Side-chain changes in a minibinder against a DUF2017 family protein

A binder for this site on a DUF2017 family protein from Verrucomicrobiaceae must cover leucines, phenylalanines and a tryptophan that lie among charged and polar side chains. The chemical problem is to bury those nonpolar surfaces while leaving their neighbours a partner or access to water. All structures and binding outcomes here come from prediction, and none from experiment.

Target sequence: MMVGPTLKGGLRIDAEDFQDWIILRYILADAEPAGLAQRLAGTAGAEAEDWEELVMPDLRETFEGQVGEVGRAIELAAKASAGGPGQVFIEKEDAEAWFGALNQARLALHSRYDFSEDEPDMSGMSNARRAAFFRYQFYTEIQILLLKRVLR

Starting sequence of the 80-residue minibinder: MTEEEEYQKRYRNVLLAPVANVSDDIDNAAILHVLLKRIGKKLDASVYDETIDELLSLIKDLDEDIKEYFIKAMLKIKKA

Modelled complex:
Amino acid sequence: MMVGPTLKGGLRIDAEDFQDWIILRYILADAEPAGLAQRLAGTAGAEAEDWEELVMPDLRETFEGQVGEVGRAIELAAKASAGGPGQVFIEKEDAEAWFGALNQARLALHSRYDFSEDEPDMSGMSNARRAAFFRYQFYTEIQILLLKRVLR
Amino acid sequence: MTEEEEYQKRYRNVLLAPVANVSDDIDNAAILHVLLKRIGKKLDASVYDETIDELLSLIKDLDEDIKEYFIKAMLKIKKA
Repeated sequence: MMVGPTLKGGLRIDAEDFQDWIILRYILADAEPAGLAQRLAGTAGAEAEDWEELVMPDLRETFEGQVGEVGRAIELAAKASAGGPGQVFIEKEDAEAWFGALNQARLALHSRYDFSEDEPDMSGMSNARRAAFFRYQFYTEIQILLLKRVLR
Repeated sequence: MTEEEEYQKRYRNVLLAPVANVSDDIDNAAILHVLLKRIGKKLDASVYDETIDELLSLIKDLDEDIKEYFIKAMLKIKKA
């Protein structure tokens, strides 16, 4: 699977096979829109009650919307490719939704598996944890490309 | 302190809370942008300016592409 810039100032994700489409769909499966908003409340300390009152409804709606937009794009492209080689386009106007959805998926994996910010020791990992770490790195790579190439 | 001034402090504090506790530069970029769009518009101009000054201090050591992204968001919201 390859990711690169487009001539329109967006990104293109090139899926080569059925496994690439499974990885792309994991963005939706990993993301926990309501859970992220709640976990951020846990970091709010003394502000947790104000977070619930003033922030949670707007954040939850925004996070759910981001995942919804990304999900529609992935499923449309996967259907058009019939599970074979195909492309997902991240247009400039969609970049914020992708950036947010990838962030949600990445943070959900971090919360679930407690990855270190540096490269963890791969030896002794379960297959599920190793696969999740690969997706975590993949989401991070796309977010960096969005910042450097599209959201600038 | 008036009731309105108390709400302004509450909005400011909830906007700043995640930045102080979220460690990853990319996390800050995604989360703060959403908070600025949703909560920043609720701040009076003087409280917004003070809050932005504090945010700029908190992110000063972040990657330049991430800082640029925040600055663009801050300016866009101030105009709105």

In the starting model, binder helix 1 lies along target Thr43 to Val55, helix 2 runs from target Arg106 past Phe99 to Asp58, and helix 4 reaches target Leu147 to Arg152. Each step mutates the reference, meaning the best design so far, and is compared with it. Mutations always belong to the binder.

Step 1, Arg10Lys + Ala29Ser + Lys42Tyr, is predicted to impair binding severely and is discarded. In the reference, Arg10 forms salt bridges with target Asp50 and Glu53, Ala29 rests on target Phe99, and Lys42 pairs with target Asp58. The variant cannot be placed reliably, but tyrosine removes one charge pair, and lysine may span two carboxylates less well than arginine.

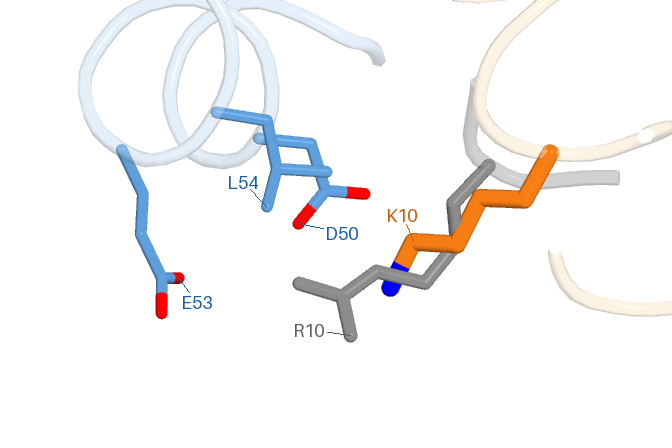
Arg10Lys beside target Asp50, Glu53 and Leu54, with the old side chain gray, the new one orange and target residues blue. Each close-up shows one of several predicted models, with close polar atoms joined by dashes; the text counts only contacts that most of the models share.

Step 2, Arg10Lys + Val14Ile + Lys37Gln, is far inferior by the score, leaving the reference unchanged. Its placement is also uncertain. Isoleucine adds bulk where Val14 fits against target Asp50, Trp51 and Val55, while glutamine lacks the charge that pairs Lys37 with target Glu96. Either could compound the change at position 10.

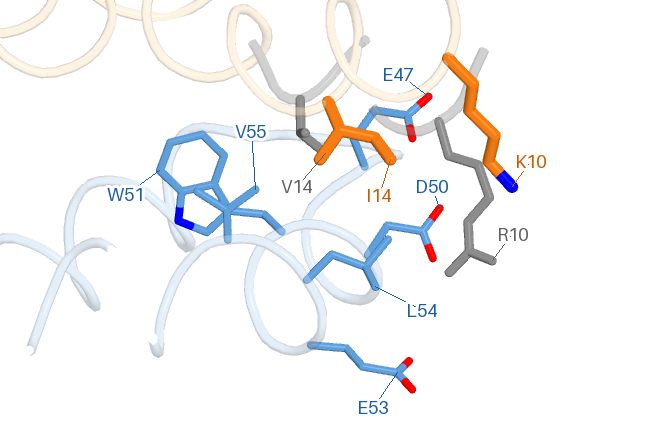
Val14Ile and Arg10Lys near target Asp50, Trp51, Glu53 and Val55.

In step 3, Ile26Leu + Leu35Phe + Ile39Met greatly underperforms in silico and is dropped. The original helix 2 residues contact, respectively, the target's Phe99, Gln143 and Ile144 patch, Trp51 and Val55. All replacements remain hydrophobic, so shape may be the difficulty, although no dependable complex emerges to test this.

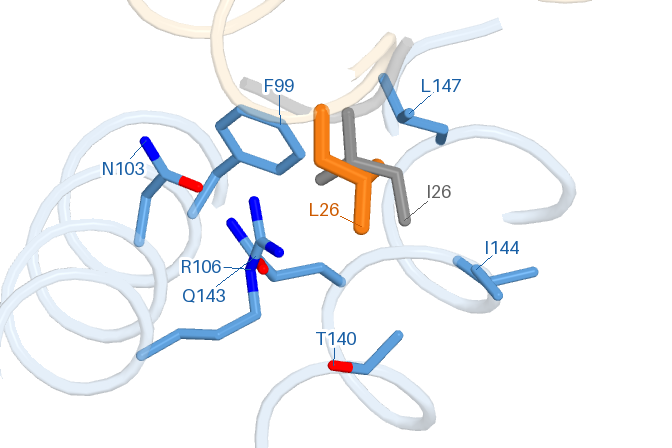
Ile26Leu near target Phe99, Gln143 and Ile144.

Step 4, Arg10Ile + Val14Ile + Ile26Val + Tyr69Glu, is computed to be strongly unfavorable and is not kept. The model finds no clear binding mode. Beyond resizing two nonpolar residues, the set removes the salt bridges of Arg10 and puts a carboxylate where Tyr69 covers target Leu147 and Leu151, both plausible costs.

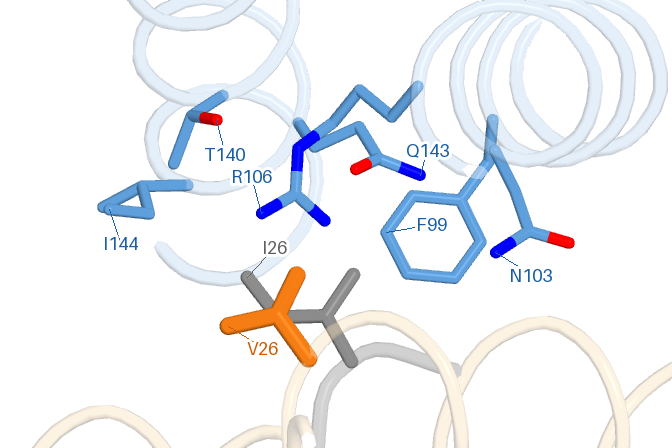
Ile26Val near target Phe99, Gln143 and Ile144.

Tyr7His + Val34Ile + Lys42Arg, step 5, is inferior by the score, so the reference stands. Tyr7 lies against target Leu54, and Val34 against target Leu59, Thr62 and Phe63. Histidine offers less nonpolar surface, isoleucine needs more room, and arginine alters the charge geometry toward target Asp58, but the variant's position is too uncertain to distinguish these effects.

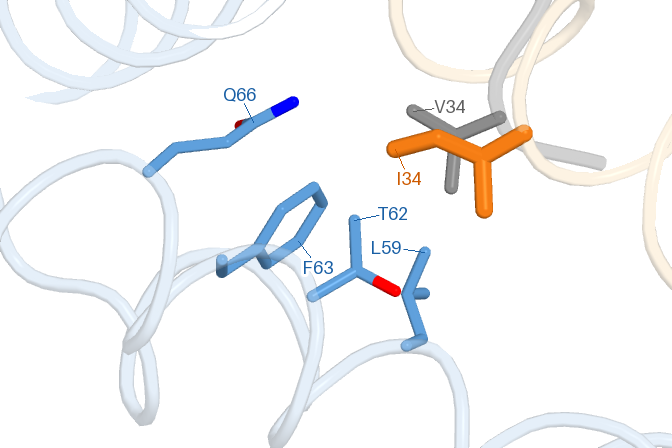
Val34Ile near target Leu59, Thr62 and Phe63.

Step 6 combines Ile31Val + Leu35Phe + Tyr69Arg, is predicted to impair binding greatly, and is set aside. No trustworthy arrangement results. The mutations shorten the residue touching target Leu40, enlarge the one touching target Trp51, and introduce a charge beside target Leu147 and Leu151, where nearby Lys148 and Arg152 might repel it.

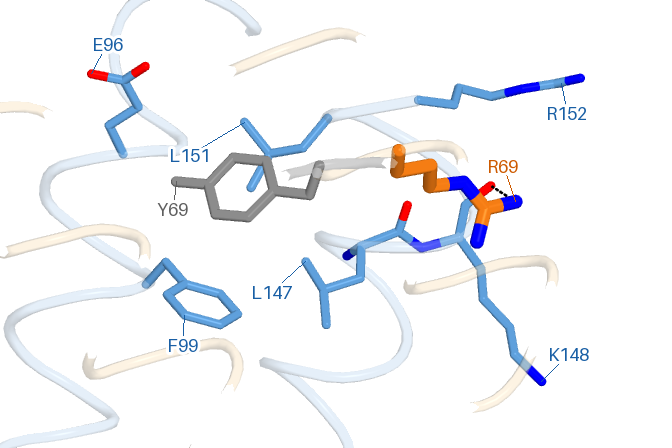
Tyr69Arg near target Leu147, Lys148, Leu151 and Arg152.

With Pro18Leu + Asn21Phe + Asp65His, step 7 underperforms in silico and is not retained. Pro18 contacts target Trp51, Asn21 hydrogen-bonds to the backbone of target Thr43, and Asp65 only grazes target Lys148 and Arg152. Phenylalanine cannot make that hydrogen bond and leucine may crowd the tryptophan, though the variant has no reliable placement to confirm this.

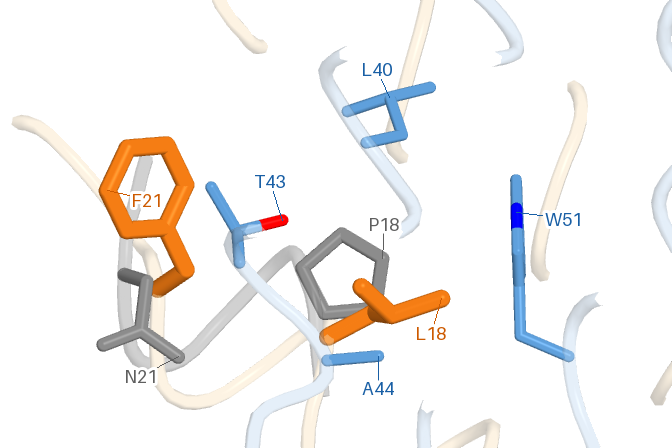
Pro18Leu and Asn21Phe near target Thr43, Ala44 and Trp51.

Step 8, Ile31Val + Ile39Val + Glu68Arg, is predicted to improve binding and becomes the reference. Val31 keeps the contact with target Leu40, while Val39 draws back from target Val55. Arg68 lies against target Arg152, which glutamate scarcely reached. Arginines can stack despite their like charges, but the contacts do not clearly explain the gain. Ile31Val also appeared in step 6, so its accompanying mutations matter.

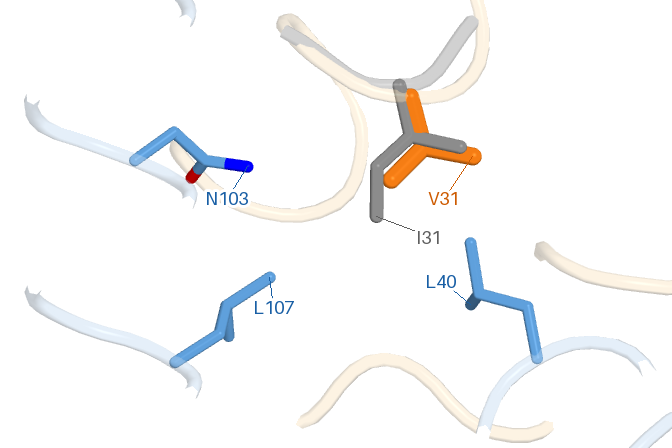
Ile31Val near target Leu40, Asn103 and Leu107.

In step 9, Val34Ile + Leu35Met + Arg68Gln is computed to be unfavorable and is dropped. Ile34 keeps the same partners as valine, and Met35 stays on target Trp51 while exchanging target Leu59 for Val55. Gln68 no longer holds target Arg152, and binder Arg38 loses a salt bridge to target Glu61. These losses may account for the decline.

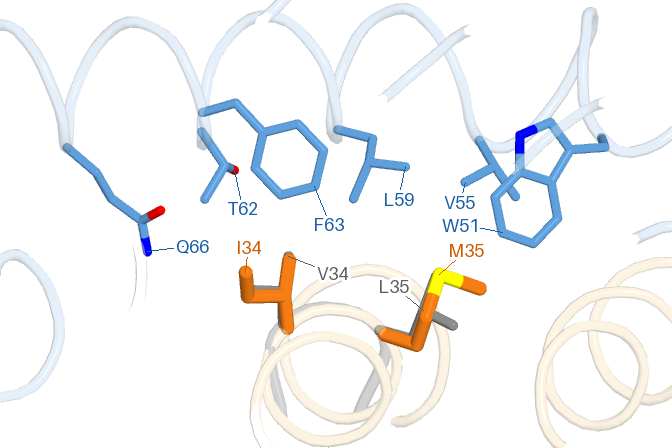
Val34Ile and Leu35Met near target Trp51, Val55, Leu59 and Phe63.

Step 10, Ala17Gly + Lys37Ala + Lys42Arg, is inferior by the score and is not adopted. Gly17 gives up most of alanine's contact with target Ala44 and Glu47. Ala37 loses the salt bridge to target Glu96, and Arg42, although still positive, hardly reaches target Asp58. Binder Leu35 also leaves target Trp51, suggesting a general loosening.

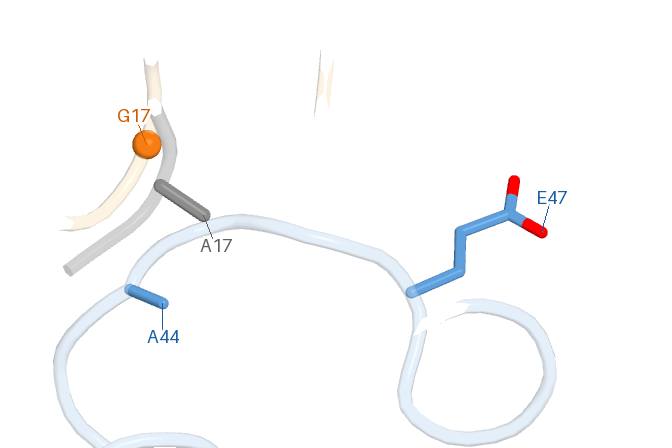
Ala17Gly beside target Ala44 and Glu47.

Ala30Gly, step 11, outperforms the reference in silico and replaces it. The alanine in helix 2 touched target Phe99 and Asn103. With its methyl gone, the backbones of both Gly30 and Val31 hydrogen-bond to that asparagine. A closer approach presumably outweighs the lost contact of binder Asp27 with target Leu107 and the lost Arg38 salt bridge to target Glu61.

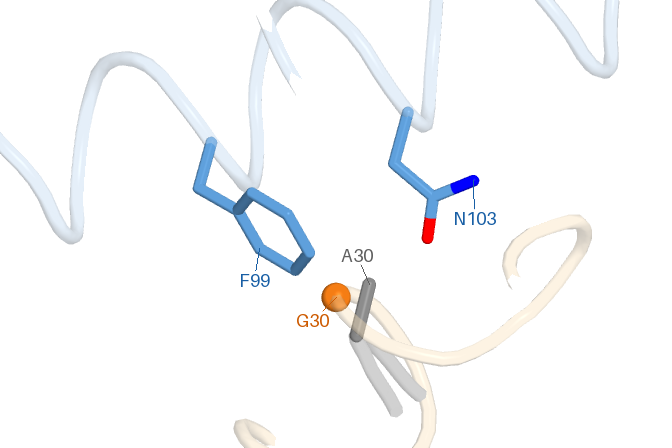
Ala30Gly beside target Phe99 and Asn103.

Step 12, Tyr11Asn + Asn13Arg + Pro18Asp + Asp65Glu, is computed to be highly unfavorable and is discarded. The variant has no dependable placement. Polar groups replace the residues covering target Leu54 and Trp51, a likely cost. The effects of arginine near target Glu47, and of lengthening the acid paired with target Lys148, cannot be separated.

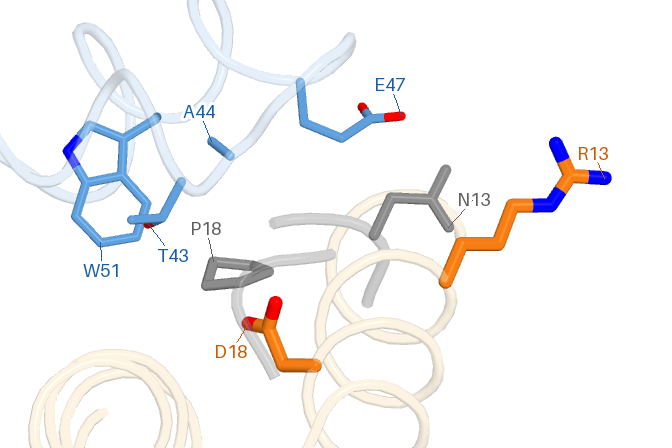
Pro18Asp and Asn13Arg near target Glu47 and Trp51, with the variant laid onto the earlier design's pose.

Step 13, His33Leu, is far inferior by the score, and histidine stays. His33 sits against target Glu96, whereas leucine makes only a glancing contact and offers a carboxylate no polar partner. Binder Ile66 gains target Leu147, but Ile26 and Tyr69 lose target Phe99, and Lys72 loses its packing with target Arg152. The histidine therefore seems to help seat both helices 2 and 4.

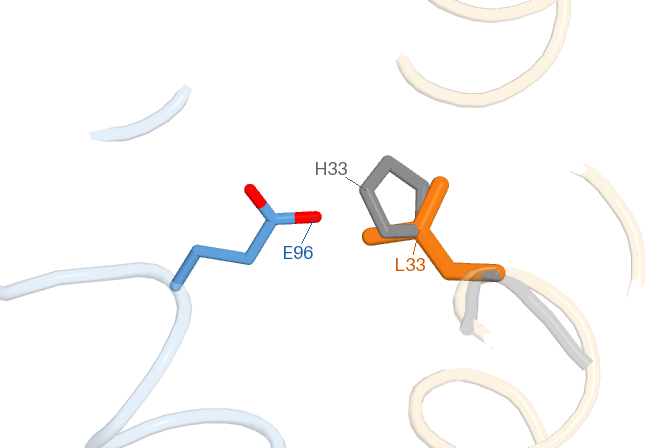
His33Leu beside target Glu96.

Pro18Gly + Arg38Lys, step 14, is computed to be favorable and is carried forward. Gly18 largely releases target Trp51. Lys38 lies against target Thr62 in place of arginine's salt bridge to target Asp58, and binder Asp65 gains contact with target Leu147. These contacts offer no obvious explanation, though removing proline may relax helix 1.

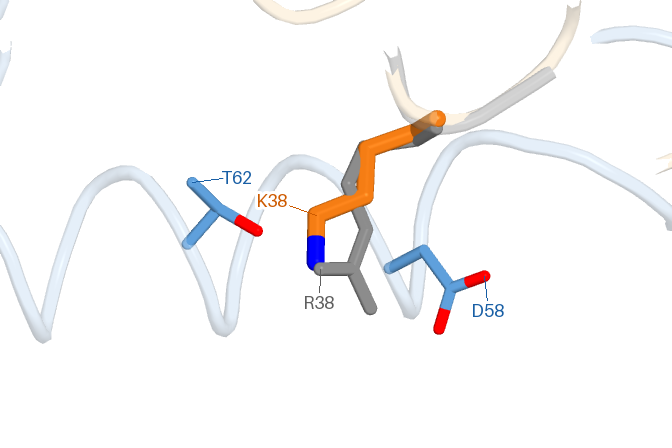
Arg38Lys near target Asp58 and Thr62.

In step 15, Ile26Pro + Val31Lys + Leu35Ile is predicted to impair binding sharply and is not kept. Val31 nestles among target Leu36, Leu40, Phe63, Asn103 and Leu107, of which lysine retains only Leu40, plausibly because a charge suits this mostly nonpolar hollow poorly. Pro26 loses a backbone hydrogen bond to target Arg106, and binder Ala29 loses one to target Asn103. Ile35 still meets target Trp51.

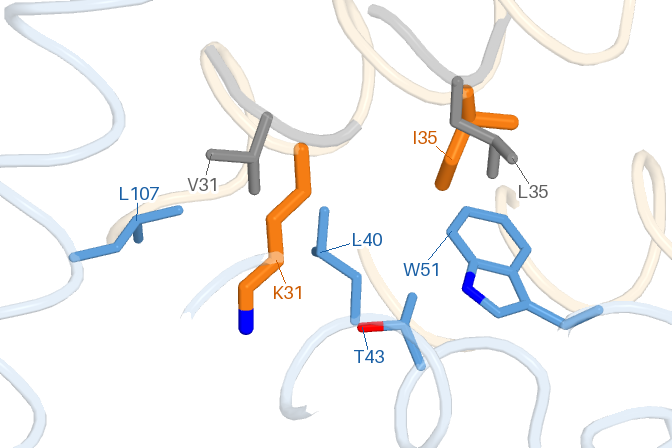
Val31Lys and Leu35Ile near target Leu40, Trp51 and Leu107, with the old binder laid onto the new pose.

Step 16, Val22Leu + Val34Pro + Tyr69Phe, is superior by the score and becomes the reference. Leu22 reaches target Leu40 and Thr43, where valine had no lasting contact. Phe69 keeps target Phe99, Leu147 and Leu151, so the hydroxyl appears dispensable, and binder Ile66 gains Leu147. The added nonpolar contact may offset the lighter touch of Pro34 on target Thr62 and Phe63 and the lost Val31 hydrogen bond to target Asn103.

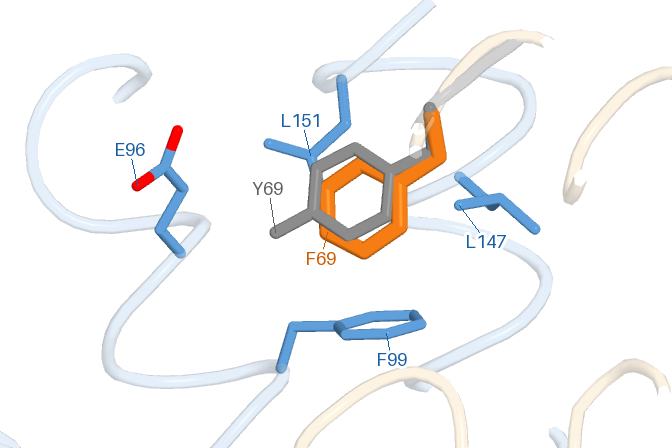
Tyr69Phe near target Phe99, Leu147 and Leu151.

Step 17, Arg10Val + Ala17Ile + Leu35Lys + Arg68Gly, underperforms by a wide margin in silico and is dropped. The model cannot position the variant with confidence. The set removes the Arg10 salt bridges and the side chain meeting target Arg152, adds bulk near target Glu47, and puts a charge where leucine touched target Trp51. Any of these could contribute.

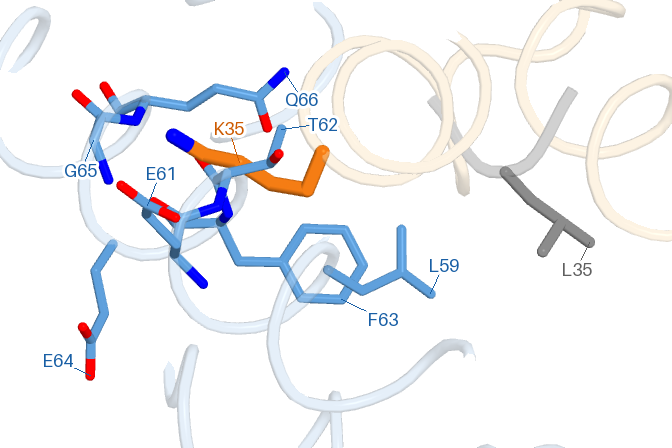
Leu35Lys with target Leu59, Thr62 and Phe63, the variant laid onto the earlier design's pose.

Step 18, Ile26Asp + Leu43Met + Ser57Asp + Phe70Leu, is predicted to improve binding and is adopted. Asp26 gives up isoleucine's contacts with target Phe99, Arg106 and Gln143, and the other three positions have no steady contact before or after. Binder Val14, Pro34 and Lys38 gain target Asp50, Thr62 and Asp58, respectively, while Leu22 loses target Leu40, Val31 loses target Leu107, and Ala29 loses its hydrogen bond to target Asn103. The benefit may be indirect, since aspartate often stabilizes the start of a helix.

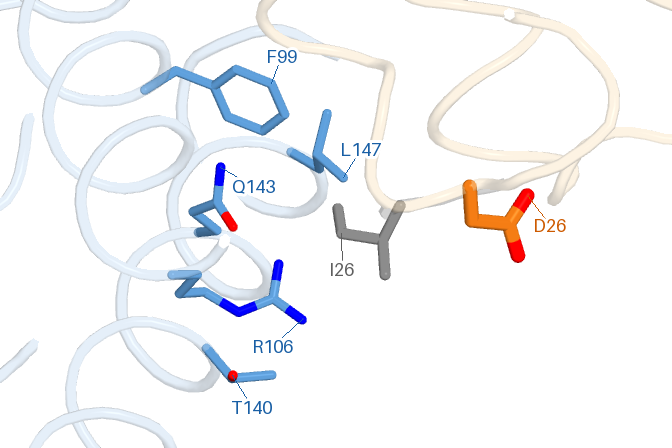
Ile26Asp near target Phe99, Arg106 and Gln143.

The best design combines steps 8, 11, 14, 16 and 18. It is far superior to the start by the score, and its interface is confidently modelled.

Final sequence: MTEEEEYQKRYRNVLLAGVANLSDDDDNAGVLHPLLKKVGKKMDASVYDETIDELLDLIKDLDEDIKRFLIKAMLKIKKA

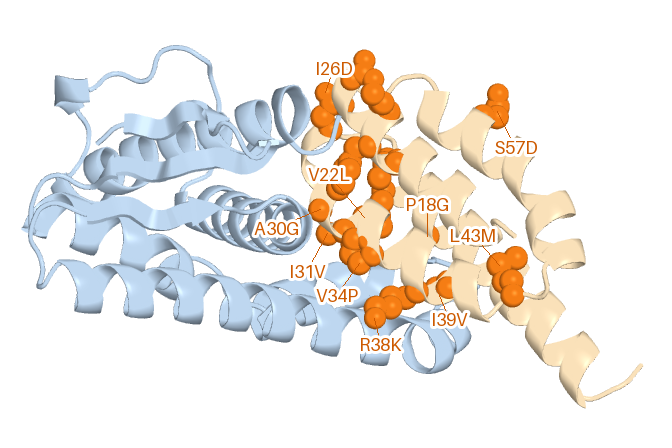
The final complex, with the target pale blue, the binder pale orange and side chains that differ from the start as orange spheres.

The predictions favor nonpolar cover for the target's hydrophobic patches: binder Tyr7 and Tyr11 on target Leu54, Val14 and Leu35 on target Trp51, Val31 on target Leu40 and Phe63, and Phe69 on target Phe99, Leu147 and Leu151. Around these, the favored design pairs binder Arg10 with target Asp50 and Glu53, Lys37 with target Glu96, Lys42 with target Asp58, Asp27 with target Arg106, and Asp65 with target Lys148. Binder Asn21 and Lys72 hydrogen-bond to the target backbone.

The clearest preferences, each tested alone, are glycine over alanine at binder position 30, which appears to let the backbone meet target Asn103, and histidine over leucine at 33, facing target Glu96. The remaining evidence comes from combined mutations and is less certain. It suggests keeping compact residues at binder positions 18 and 34, retaining Arg10, Leu35 and Lys42, and avoiding charges at 31 and 69, whereas position 26 need not be hydrophobic.